# Fitting a Nanobody to Elongation Factor 1-beta

How does a binder cover a surface that is both greasy and charged? This site on elongation factor 1-beta, from a Candidatus Bathyarchaeota archaeon, consists largely of strands that mix hydrophobic side chains with lysines, glutamates and an arginine. Burying hydrophobic surface generally pays, while burying a charge without a partner is costly.

Target sequence: MKERLVMVQLKIFPENNEVNLEKLKRDITSVLPQTMNIKKIVEEDLAYGYKVLKAFITMPEETEGGTTKLEEIISSVSGVTQVDVELVWRYEF

Starting nanobody: QVQLVESGGGLVRTGGSLRLSCAASGSTLRNYVVKWYRQAPGLQREWIATIAGDVFEDYASSVEGRFTGSRENEETVYLYLNNLEPEDTAVYYCEVFDYRRKRSYWGQGTQVTVSS

Backbone model:
Amino acid sequence: MKERLVMVQLKIFPENNEVNLEKLKRDITSVLPQTMNIKKIVEEDLAYGYKVLKAFITMPEETEGGTTKLEEIISSVSGVTQVDVELVWRYEF
Amino acid sequence: QVQLVESGGGLVRTGGSLRLSCAASGSTLRNYVVKWYRQAPGLQREWIATIAGDVFEDYASSVEGRFTGSRENEETVYLYLNNLEPEDTAVYYCEVFDYRRKRSYWGQGTQVTVSS
């Protein structure tokens, strides 16, 4: 039986406007377990020279700890100051 | 608890267009991703679109290129149906999912009928 996935839309706040966003994206990718997969990351201008990342990450619906697990993993990445889960939905593919 | 209302269905000729609406009764859809489904007589309900905002939209191959979702305000999500064919005849439903409760909420549907 195929495992049901959810898509999680997150906003990821870099520590400051000097954080290398390309390196940050790579670091986030490297810390995710194999069950969590990035489908899209875009940069959003928030204020003069400061950008945030909007990320779309799939995970099993029954992930232990839910979205809190995903938040904790991404928050551990150097240069990340805040992670907000914005939306969650069942993923169709 | 979310109560959804679909509207905008009707009878159109092949090649015609309609705009469907999905709204929450007494509430907004700001914090929800809206999915669209349809069900033709005697068939299973079919997922056709996911409208998650301005940077993530997804469509079933049967409707891609013809149907377009839009979030024009916080209260209503639209689905534009273009170049309609008789095979698009169905009841169209919108759905939202509450992850904390693991529960889906559905509207009662709006009928779309496409004549030759």
């Amino acid at each position: 039986m195929k495992e049901r996935l959810v898509m999680v839309q997150l906003k990821i706040f870099p520590e400051n406007n000097e954080v290398n966003l390309e390196k940050l994206k790579r670091d986030i990718t490297s810390v995710l377990p194999q069950t969590m997969n990035i489908k899209k990351i875009v940069e959003e201008d928030l204020a003069y020279g400061y950008k945030v990342l909007k990320a779309f990450i799939t995970m099993p619906e029954e992930t232990e700890g839910g979205t809190t697990k995903l938040e904790e993993i991404i928050s551990s990445v150097s240069g990340v100051t805040q992670v907000d889960v914005e939306l969650v939905w069942r993923y169709e593919f | 608890q979310v109560q959804l209302v679909e509207s905008g269905g009707g009878l159109v000729r092949t090649g015609g267009s309609l705009r469907l609406s999905c709204a929450a009764s007494g509430s907004t859809l700001r914090n929800y991703v809206v999915k669209w489904y349809r069900q033709a007589p005697g068939l299973q309900r079919e997922w056709i679109a996911t409208i998650a905002g301005d940077v993530f939209e997804d469509y079933a191959s049967s409707v891609e290129g013809r149907f377009t979702g839009s979030r024009e305000n916080e209260e209503t999500v639209y689905l534009y149906l273009n170049n309609l064919e008789p095979e698009d005849t169905a009841v169209y439903y919108c759905e939202v999912f509450d992850y904390r409760r693991k529960r889906s909420y559905w509207g009662q549907g709006t009928q779309v009928t496409v004549s030759s």

Every structure and binding outcome here comes from computation, not experiment. Numbering runs sequentially along each chain, without an antibody scheme. Each mutant is made from the incumbent, the best design so far, and all substitutions are in the binder.

## p.Phe56Val

Binder Phe56, in CDR2, rests against target Met7, Phe56 and Trp89. Shrinking it to valine would impair recognition. True?

Prediction: Not true; modelled recognition stays steady. Of those partners, valine keeps only target Phe56, so the ring appears dispensable here. The starting design remains the incumbent.

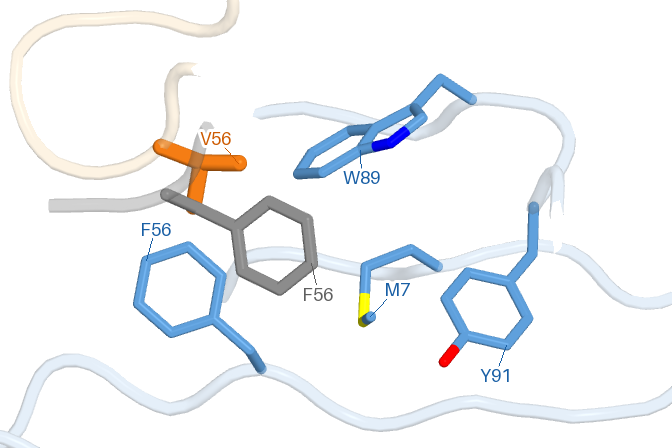
Substitution p.Phe56Val, with the old side chain gray, the new one orange, and target Met7, Phe56 and Trp89 blue. Dashes in these pictures mark polar contacts in a single prediction; some don't hold up in repeat predictions, and the text doesn't count them.

## p.Phe97Trp

Binder Phe97, in CDR3, lies against target Trp89 and Arg90. Following p.Phe97Trp, how does binding compare with the incumbent's?

Prediction: Computed binding is comparable, and the mutant is set aside. Tryptophan adds target Val6 and Glu61, and binder Glu95 pairs with target Arg90. Binder Trp47 and Thr50 lose contacts, perhaps cancelling the gain.

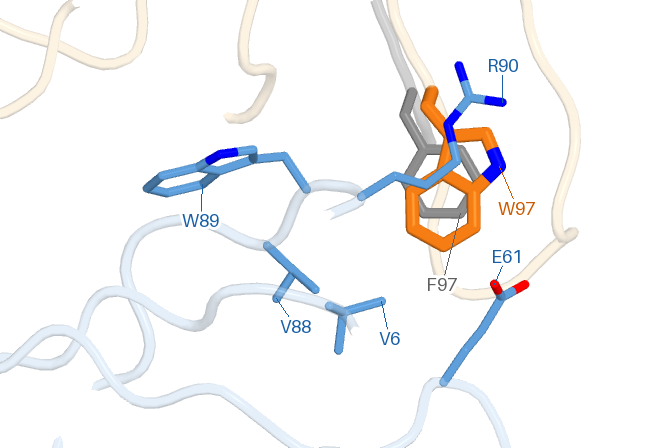
Substitution p.Phe97Trp among target Val6, Glu61, Trp89 and Arg90.

## p.Val33Gly and p.Phe97Tyr

Binder Val33, in CDR1, touches target Leu87 and Trp89, while binder Phe97 meets target Trp89 and Arg90. Would a glycine and tyrosine mutant bind better or worse?

Prediction: Neither; expected binding is about the same, and the incumbent stays. Glycine only grazes target Leu87. Tyrosine may compensate by reaching target Val6 and Val88 and hydrogen-bonding to target Glu61.

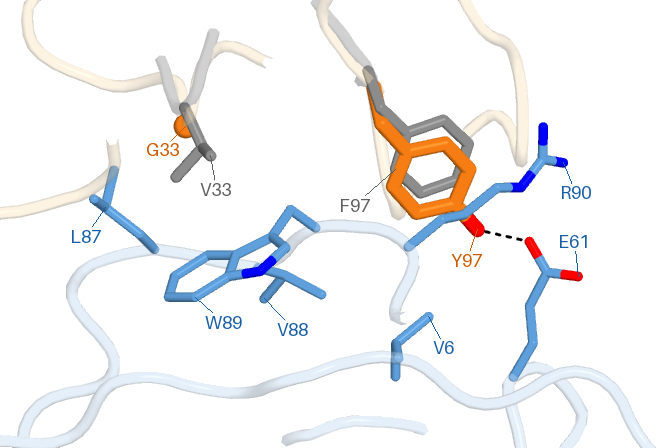
Substitutions p.Val33Gly and p.Phe97Tyr near target Glu61, Leu87 and Trp89.

## p.Phe56Leu and p.Tyr99Ile

Binder Phe56 covers target Met7, Phe56 and Trp89. In CDR3, Tyr99 nestles against target Val6, Thr67 and Val88 and hydrogen-bonds to the target's Glu61 backbone. Substituting leucine and isoleucine would impair recognition. True?

Prediction: True; modelled recognition suffers badly, and no reliable complex emerges. Since position 56 tolerates valine, suspicion falls on losing tyrosine's ring and hydroxyl.

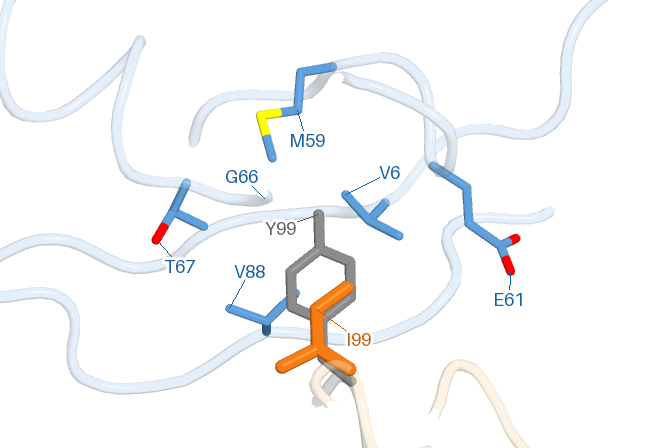
Substitution p.Tyr99Ile beside target Val6, Glu61, Thr67 and Val88.

## p.Phe97Arg

Binder Phe97 leans on target Trp89 and Arg90. With arginine in its place, how does binding compare?

Prediction: Computed binding is far worse, with no dependable placement. A positive charge beside target Arg90 is probably a poor exchange for an aromatic face.

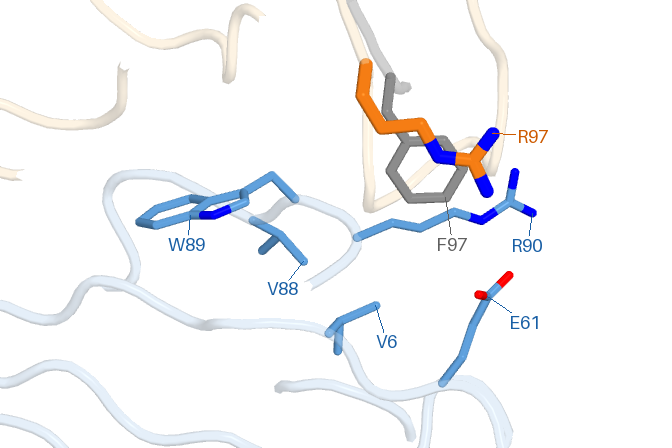
The p.Phe97Arg mutant laid onto the earlier design's pose, near target Trp89 and Arg90.

## p.Phe56Met and p.Phe97Arg

Both binder phenylalanines touch target Trp89. Would methionine at 56 with arginine at 97 bind better or worse than the incumbent?

Prediction: Expected binding is far worse, and the geometry is uncertain. Arginine alone produces such a loss, and flexible methionine evidently offers no rescue.

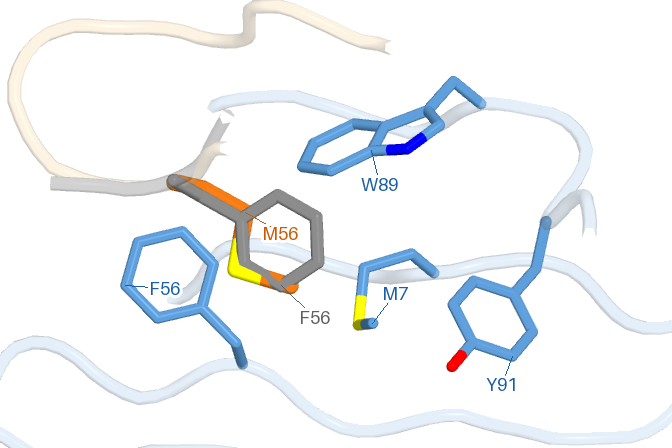
Substitution p.Phe56Met beside target Met7, Phe56 and Trp89.

## p.Asp58Glu

Binder Asp58, in CDR2, has no lasting contact with the target. Lengthening it to glutamate would impair recognition. True?

Prediction: Not true; modelled recognition improves, and this mutant becomes the incumbent. Glutamate hydrogen-bonds to target Tyr91 and, along with binder Trp47, meets target Phe93. The charge is unchanged, so the extra methylene probably helps through reach.

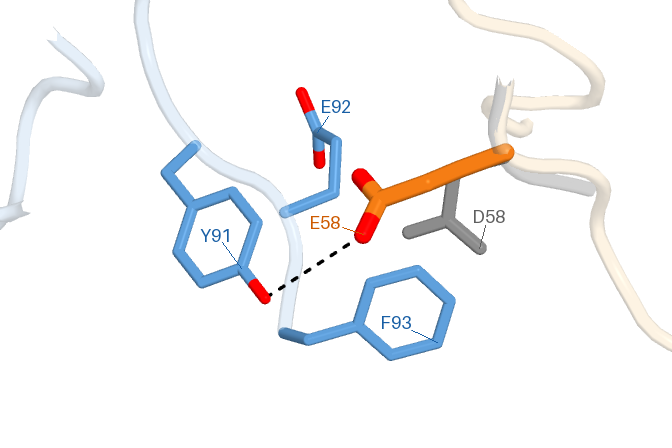
Substitution p.Asp58Glu near target Tyr91, Glu92 and Phe93.

## p.Phe56Trp and p.Lys102Arg

Binder Phe56 sits on target Met7, Phe56 and Trp89, and CDR3's Lys102 touches target Glu61. Following substitution with tryptophan and arginine, how does binding compare?

Prediction: Computed binding is better, and both substitutions join Glu58 in the incumbent. Tryptophan keeps the old partners and adds target Lys39 and Lys40, while arginine hydrogen-bonds to the target's Glu61 backbone. Broader packing, the new bond or both could be responsible.

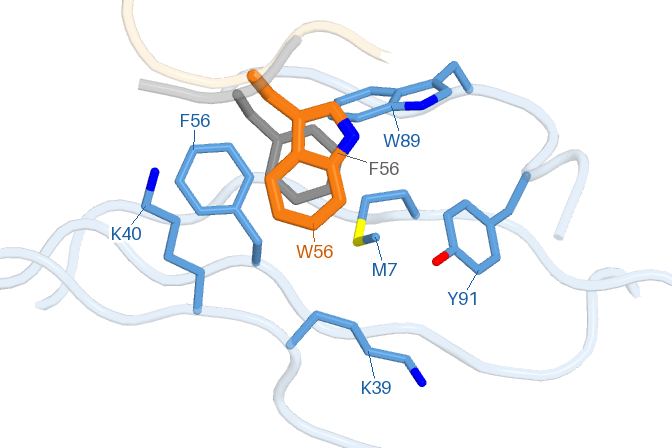
Substitution p.Phe56Trp among target Met7, Lys39, Lys40, Phe56 and Trp89.

## p.Tyr59Asn

Binder Tyr59, in CDR2, merely brushes target Phe93. Would the asparagine mutant bind better or worse?

Prediction: Neither; expected binding is similar, and the incumbent stays. Asparagine makes the same glancing contact, suggesting that the ring contributes little.

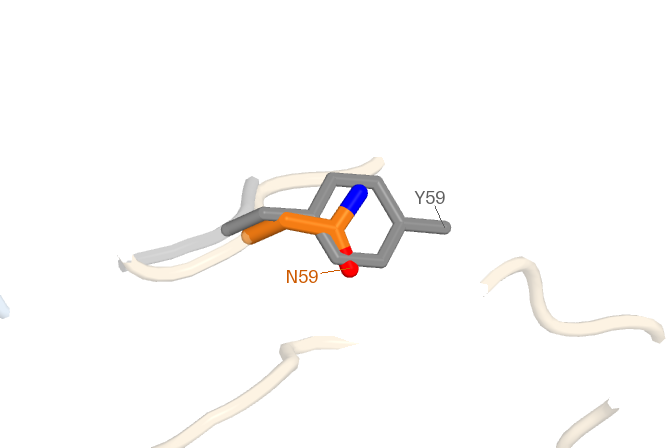
Substitution p.Tyr59Asn, with no target residue close enough to draw.

## p.Asn31Ile and p.Glu58Val

Binder Asn31, in CDR1, skims target Leu87, and the incumbent's Glu58 rests on target Phe93. Substituting isoleucine and valine would impair recognition. True?

Prediction: True; modelled recognition falls sharply. Valine still meets target Phe93, but isoleucine finds no stable partner. Binder Tyr37 loses its hydrogen bond to target Glu92, and binder Asp54 its salt bridge to target Lys54. These indirect losses may explain the decline.

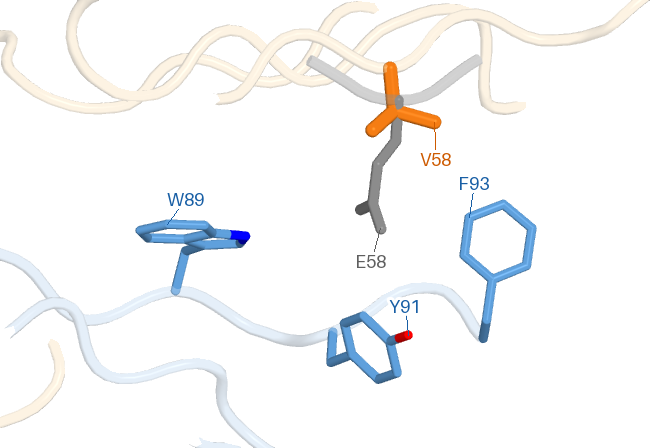
Substitution p.Glu58Val near target Trp89, Tyr91 and Phe93.

## p.Tyr59Met and p.Ser104Trp

Binder Tyr59 grazes target Phe93, as CDR3's Ser104 does target Arg90. With methionine and tryptophan installed, how does binding compare?

Prediction: Computed binding is far worse, without a credible arrangement. Position 59 accepts asparagine, so bulk at 104 is the likelier cause, though it is not tested alone.

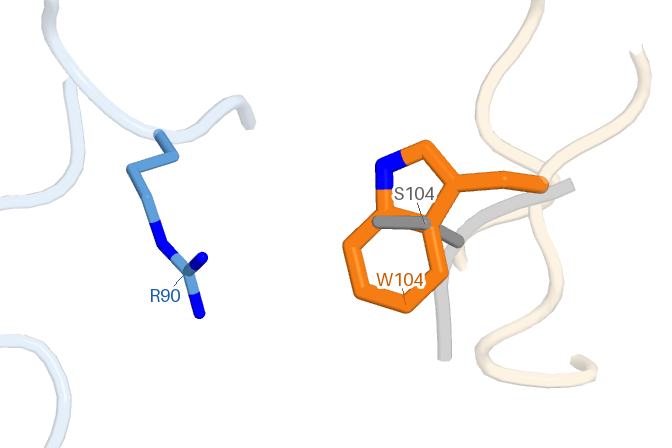
Substitution p.Ser104Trp beside target Arg90.

## p.Val33Gly

Binder Val33 contacts target Leu87 and Trp89. Would a mutant carrying just this glycine substitution bind better or worse?

Prediction: Neither; expected binding is about level, and valine stays. Glycine keeps only a faint touch on target Leu87. The contacts do not explain why this costs so little.

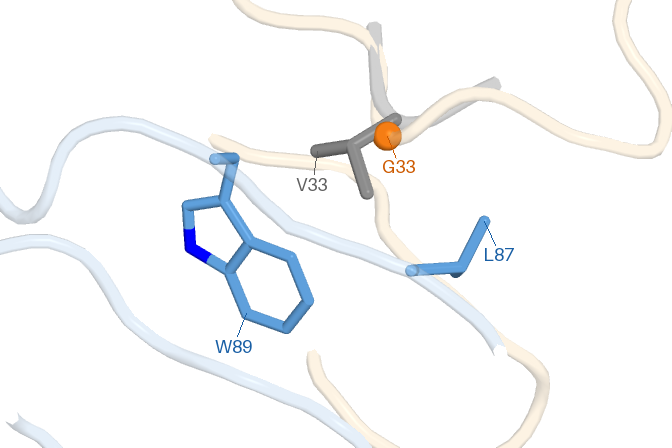
Substitution p.Val33Gly beside target Leu87 and Trp89.

## p.Thr50Tyr and p.Trp56Val

In CDR2, Thr50 touches target Trp89, while Trp56 spans target Met7, Lys39, Lys40, Phe56 and Trp89. Substituting tyrosine and valine would impair recognition. True?

Prediction: True; modelled recognition is much poorer. Tyrosine still touches target Trp89, but valine has no stable contact, and binder Asp54 loses target Lys54. Valine at 56 is tolerated in the starting design, so crowding by tyrosine may compound the loss of tryptophan.

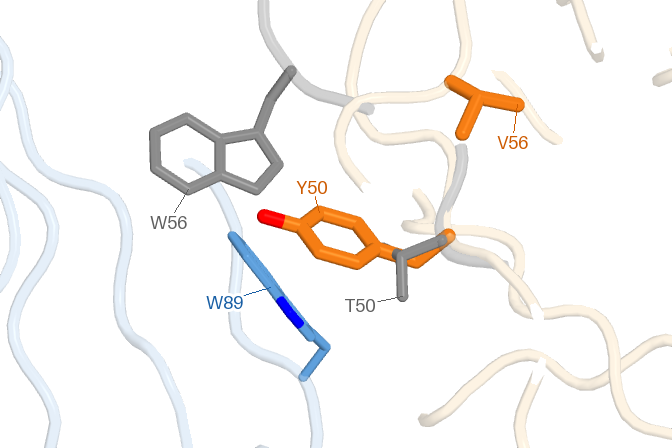
Substitutions p.Thr50Tyr and p.Trp56Val near target Trp89, with the old binder laid onto the new pose.

## p.Val33Ile and p.Ser104Trp

Binder Val33 abuts target Leu87 and Trp89, and binder Ser104 scarcely reaches target Arg90. Following enlargement to isoleucine and tryptophan, how does binding compare?

Prediction: Computed binding is far worse, with no trustworthy complex. Tryptophan at 104 again accompanies a collapse, suggesting limited room, although isoleucine may contribute.

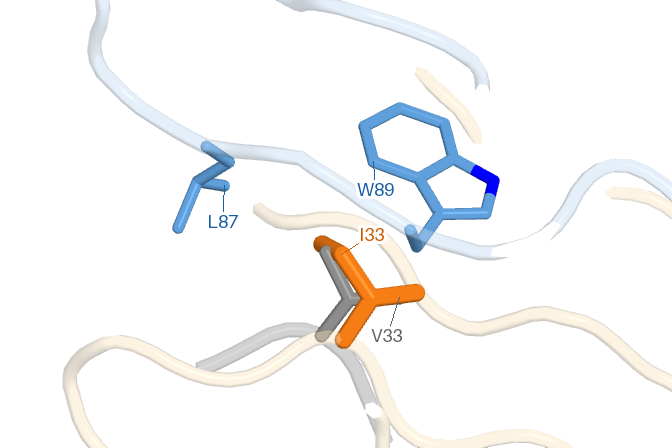
Substitution p.Val33Ile beside target Leu87 and Trp89.

## p.Lys35Asp and p.Tyr99Met

Binder Lys35, in CDR1, hydrogen-bonds to the target's Arg90 backbone and pairs with target Glu92. Binder Tyr99 lies among target Val6, Met59, Glu61, Gly66, Thr67 and Val88. Would an aspartate and methionine mutant bind better or worse?

Prediction: Expected binding is far worse, and no convincing placement appears. Aspartate may repel target Glu92, and methionine cannot reproduce tyrosine's bond to the target's Glu61 backbone. Either could be responsible.

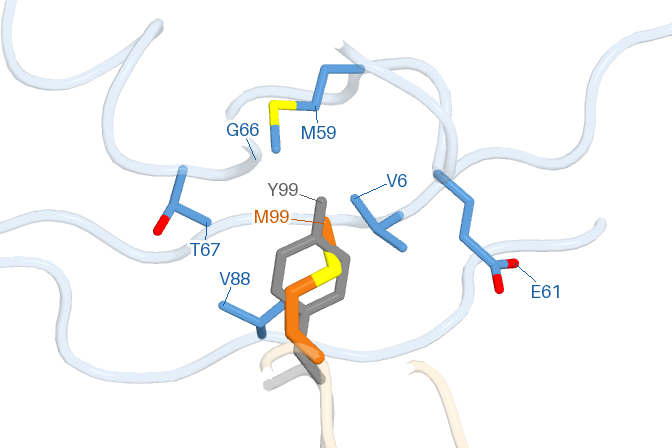
Substitution p.Tyr99Met among target Val6, Met59, Glu61 and Thr67.

## p.Phe97Trp and p.Arg101Leu

Binder Phe97 meets target Trp89 and Arg90, while CDR3's Arg101 has no regular target partner. Substituting tryptophan and leucine would impair recognition. True?

Prediction: Not true; modelled recognition holds steady, and the incumbent stays. Leucine remains unengaged. Tryptophan again adds target Val6 and Glu61, and binder Glu95 pairs with target Arg90, but contacts lost at target Glu92 may offset this.

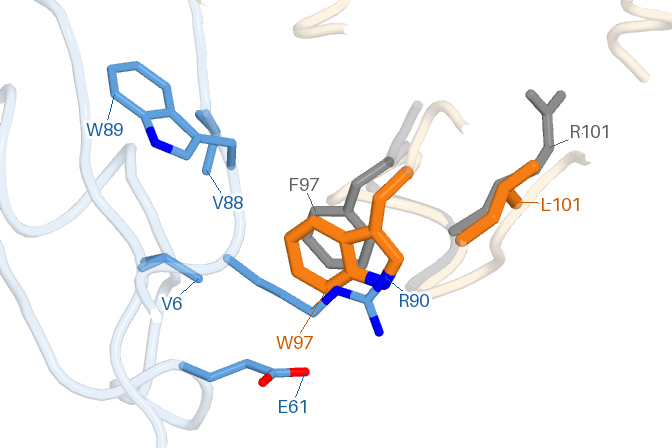
Substitutions p.Phe97Trp and p.Arg101Leu, with target Val6, Glu61, Trp89 and Arg90.

## p.Phe97Asn and p.Ser104Leu

Binder Phe97 covers target Trp89 and Arg90, and binder Ser104 brushes the latter. With asparagine and leucine in their places, how does binding compare?

Prediction: Computed binding is far worse, leaving the contacts uncertain. Lost aromatic packing and added bulk at 104 are both plausible causes.

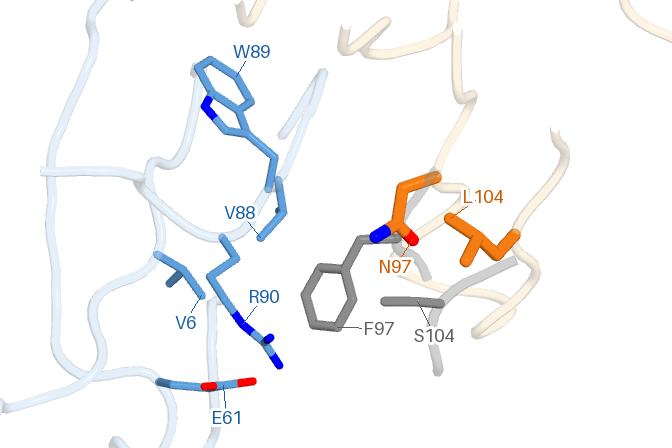
Substitutions p.Phe97Asn and p.Ser104Leu near target Trp89 and Arg90.

## p.Asn31Tyr and p.Phe97Gln

Binder Asn31 lightly touches target Leu87, while binder Phe97 presses on target Trp89 and Arg90. Would a tyrosine and glutamine mutant bind better or worse?

Prediction: Expected binding is far worse. Tyrosine stays peripheral, while glutamine keeps both partners and even bonds to the target's Arg90 backbone. However, binder Lys35 and Tyr37 release target Glu92. New hydrogen bonds apparently cannot repay losing those links and the ring at 97.

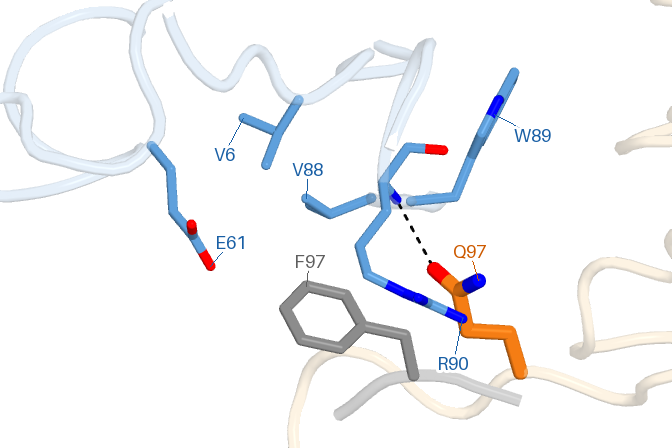
Substitution p.Phe97Gln near target Val88, Trp89 and Arg90.

## p.Val55Asp and p.Phe97Trp

Binder Val55, in CDR2, touches target Phe56 and hydrogen-bonds through its backbone to target Lys40. Binder Phe97 rests on target Trp89 and Arg90. Substituting aspartate and tryptophan would impair recognition. True?

Prediction: Not true; modelled recognition improves, and both are kept. Aspartate retains valine's contacts and forms a salt bridge with target Lys54, despite the nearby negative charge of target Glu44. Tryptophan adds target Val6 and Glu61, and binder Glu95 pairs with target Arg90. Tryptophan's earlier neutral showings suggest that aspartate matters, but no mutant isolates it.

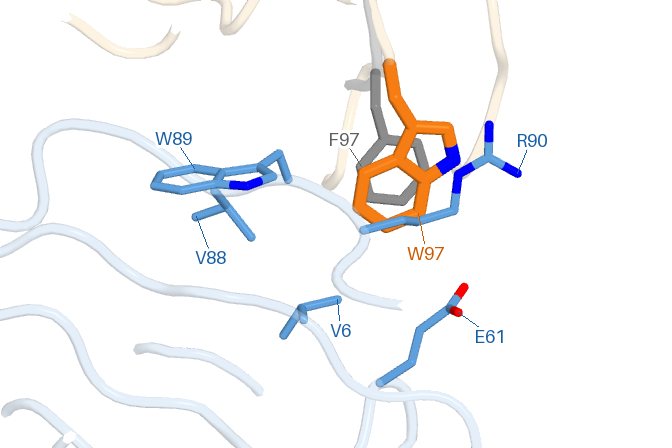
Substitution p.Phe97Trp among target Val6, Glu61, Trp89 and Arg90.

## What does this target want?

The best design carries p.Val55Asp, p.Phe56Trp, p.Asp58Glu, p.Phe97Trp and p.Lys102Arg. Its interface is confidently modelled, and its predicted binding is far better than the starting nanobody's.

Final sequence: QVQLVESGGGLVRTGGSLRLSCAASGSTLRNYVVKWYRQAPGLQREWIATIAGDDWEEYASSVEGRFTGSRENEETVYLYLNNLEPEDTAVYYCEVWDYRRRRSYWGQGTQVTVSS

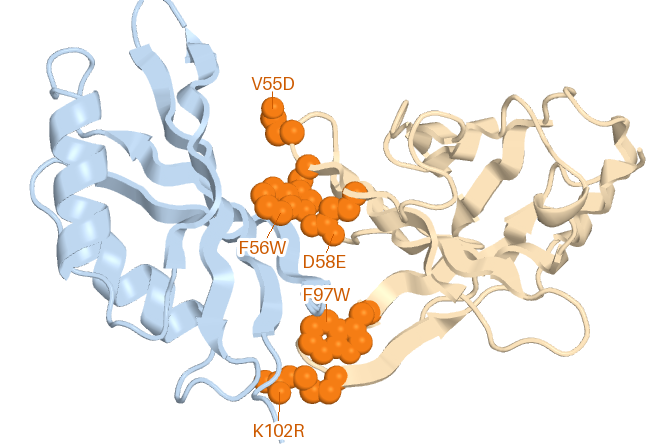
The whole final complex, with the target pale blue, the binder pale orange and the substituted side chains as orange spheres.

The predictions favor an aromatic core on the binder. Position 97 accepts phenylalanine, tyrosine or tryptophan against target Trp89 and Arg90. Tryptophan at 56 covers target Met7, Phe56 and Trp89 and the neighboring lysines. Tyrosine at 99 meets target Val6, Thr67 and Val88, and both double mutants that replace it fare badly.

Around that core, they favor complementary polar groups: binder Asp55 facing target Lys54, binder Glu95 facing target Arg90, and binder Lys35 bonding to that arginine's backbone. Binder Arg102 ends up paired with target Glu62. Glutamate is preferred to aspartate at 58, although its contacts are not prominent in the final complex.

They disfavor arginine at binder position 97. On the weaker evidence of paired substitutions, they also discourage amides at 97, bulk at 50 or 104, an acid at 35, and hydrophobic replacements at 31 and 58 together. Glycine at 33 and asparagine at 59 are tolerated but bring no predicted gain.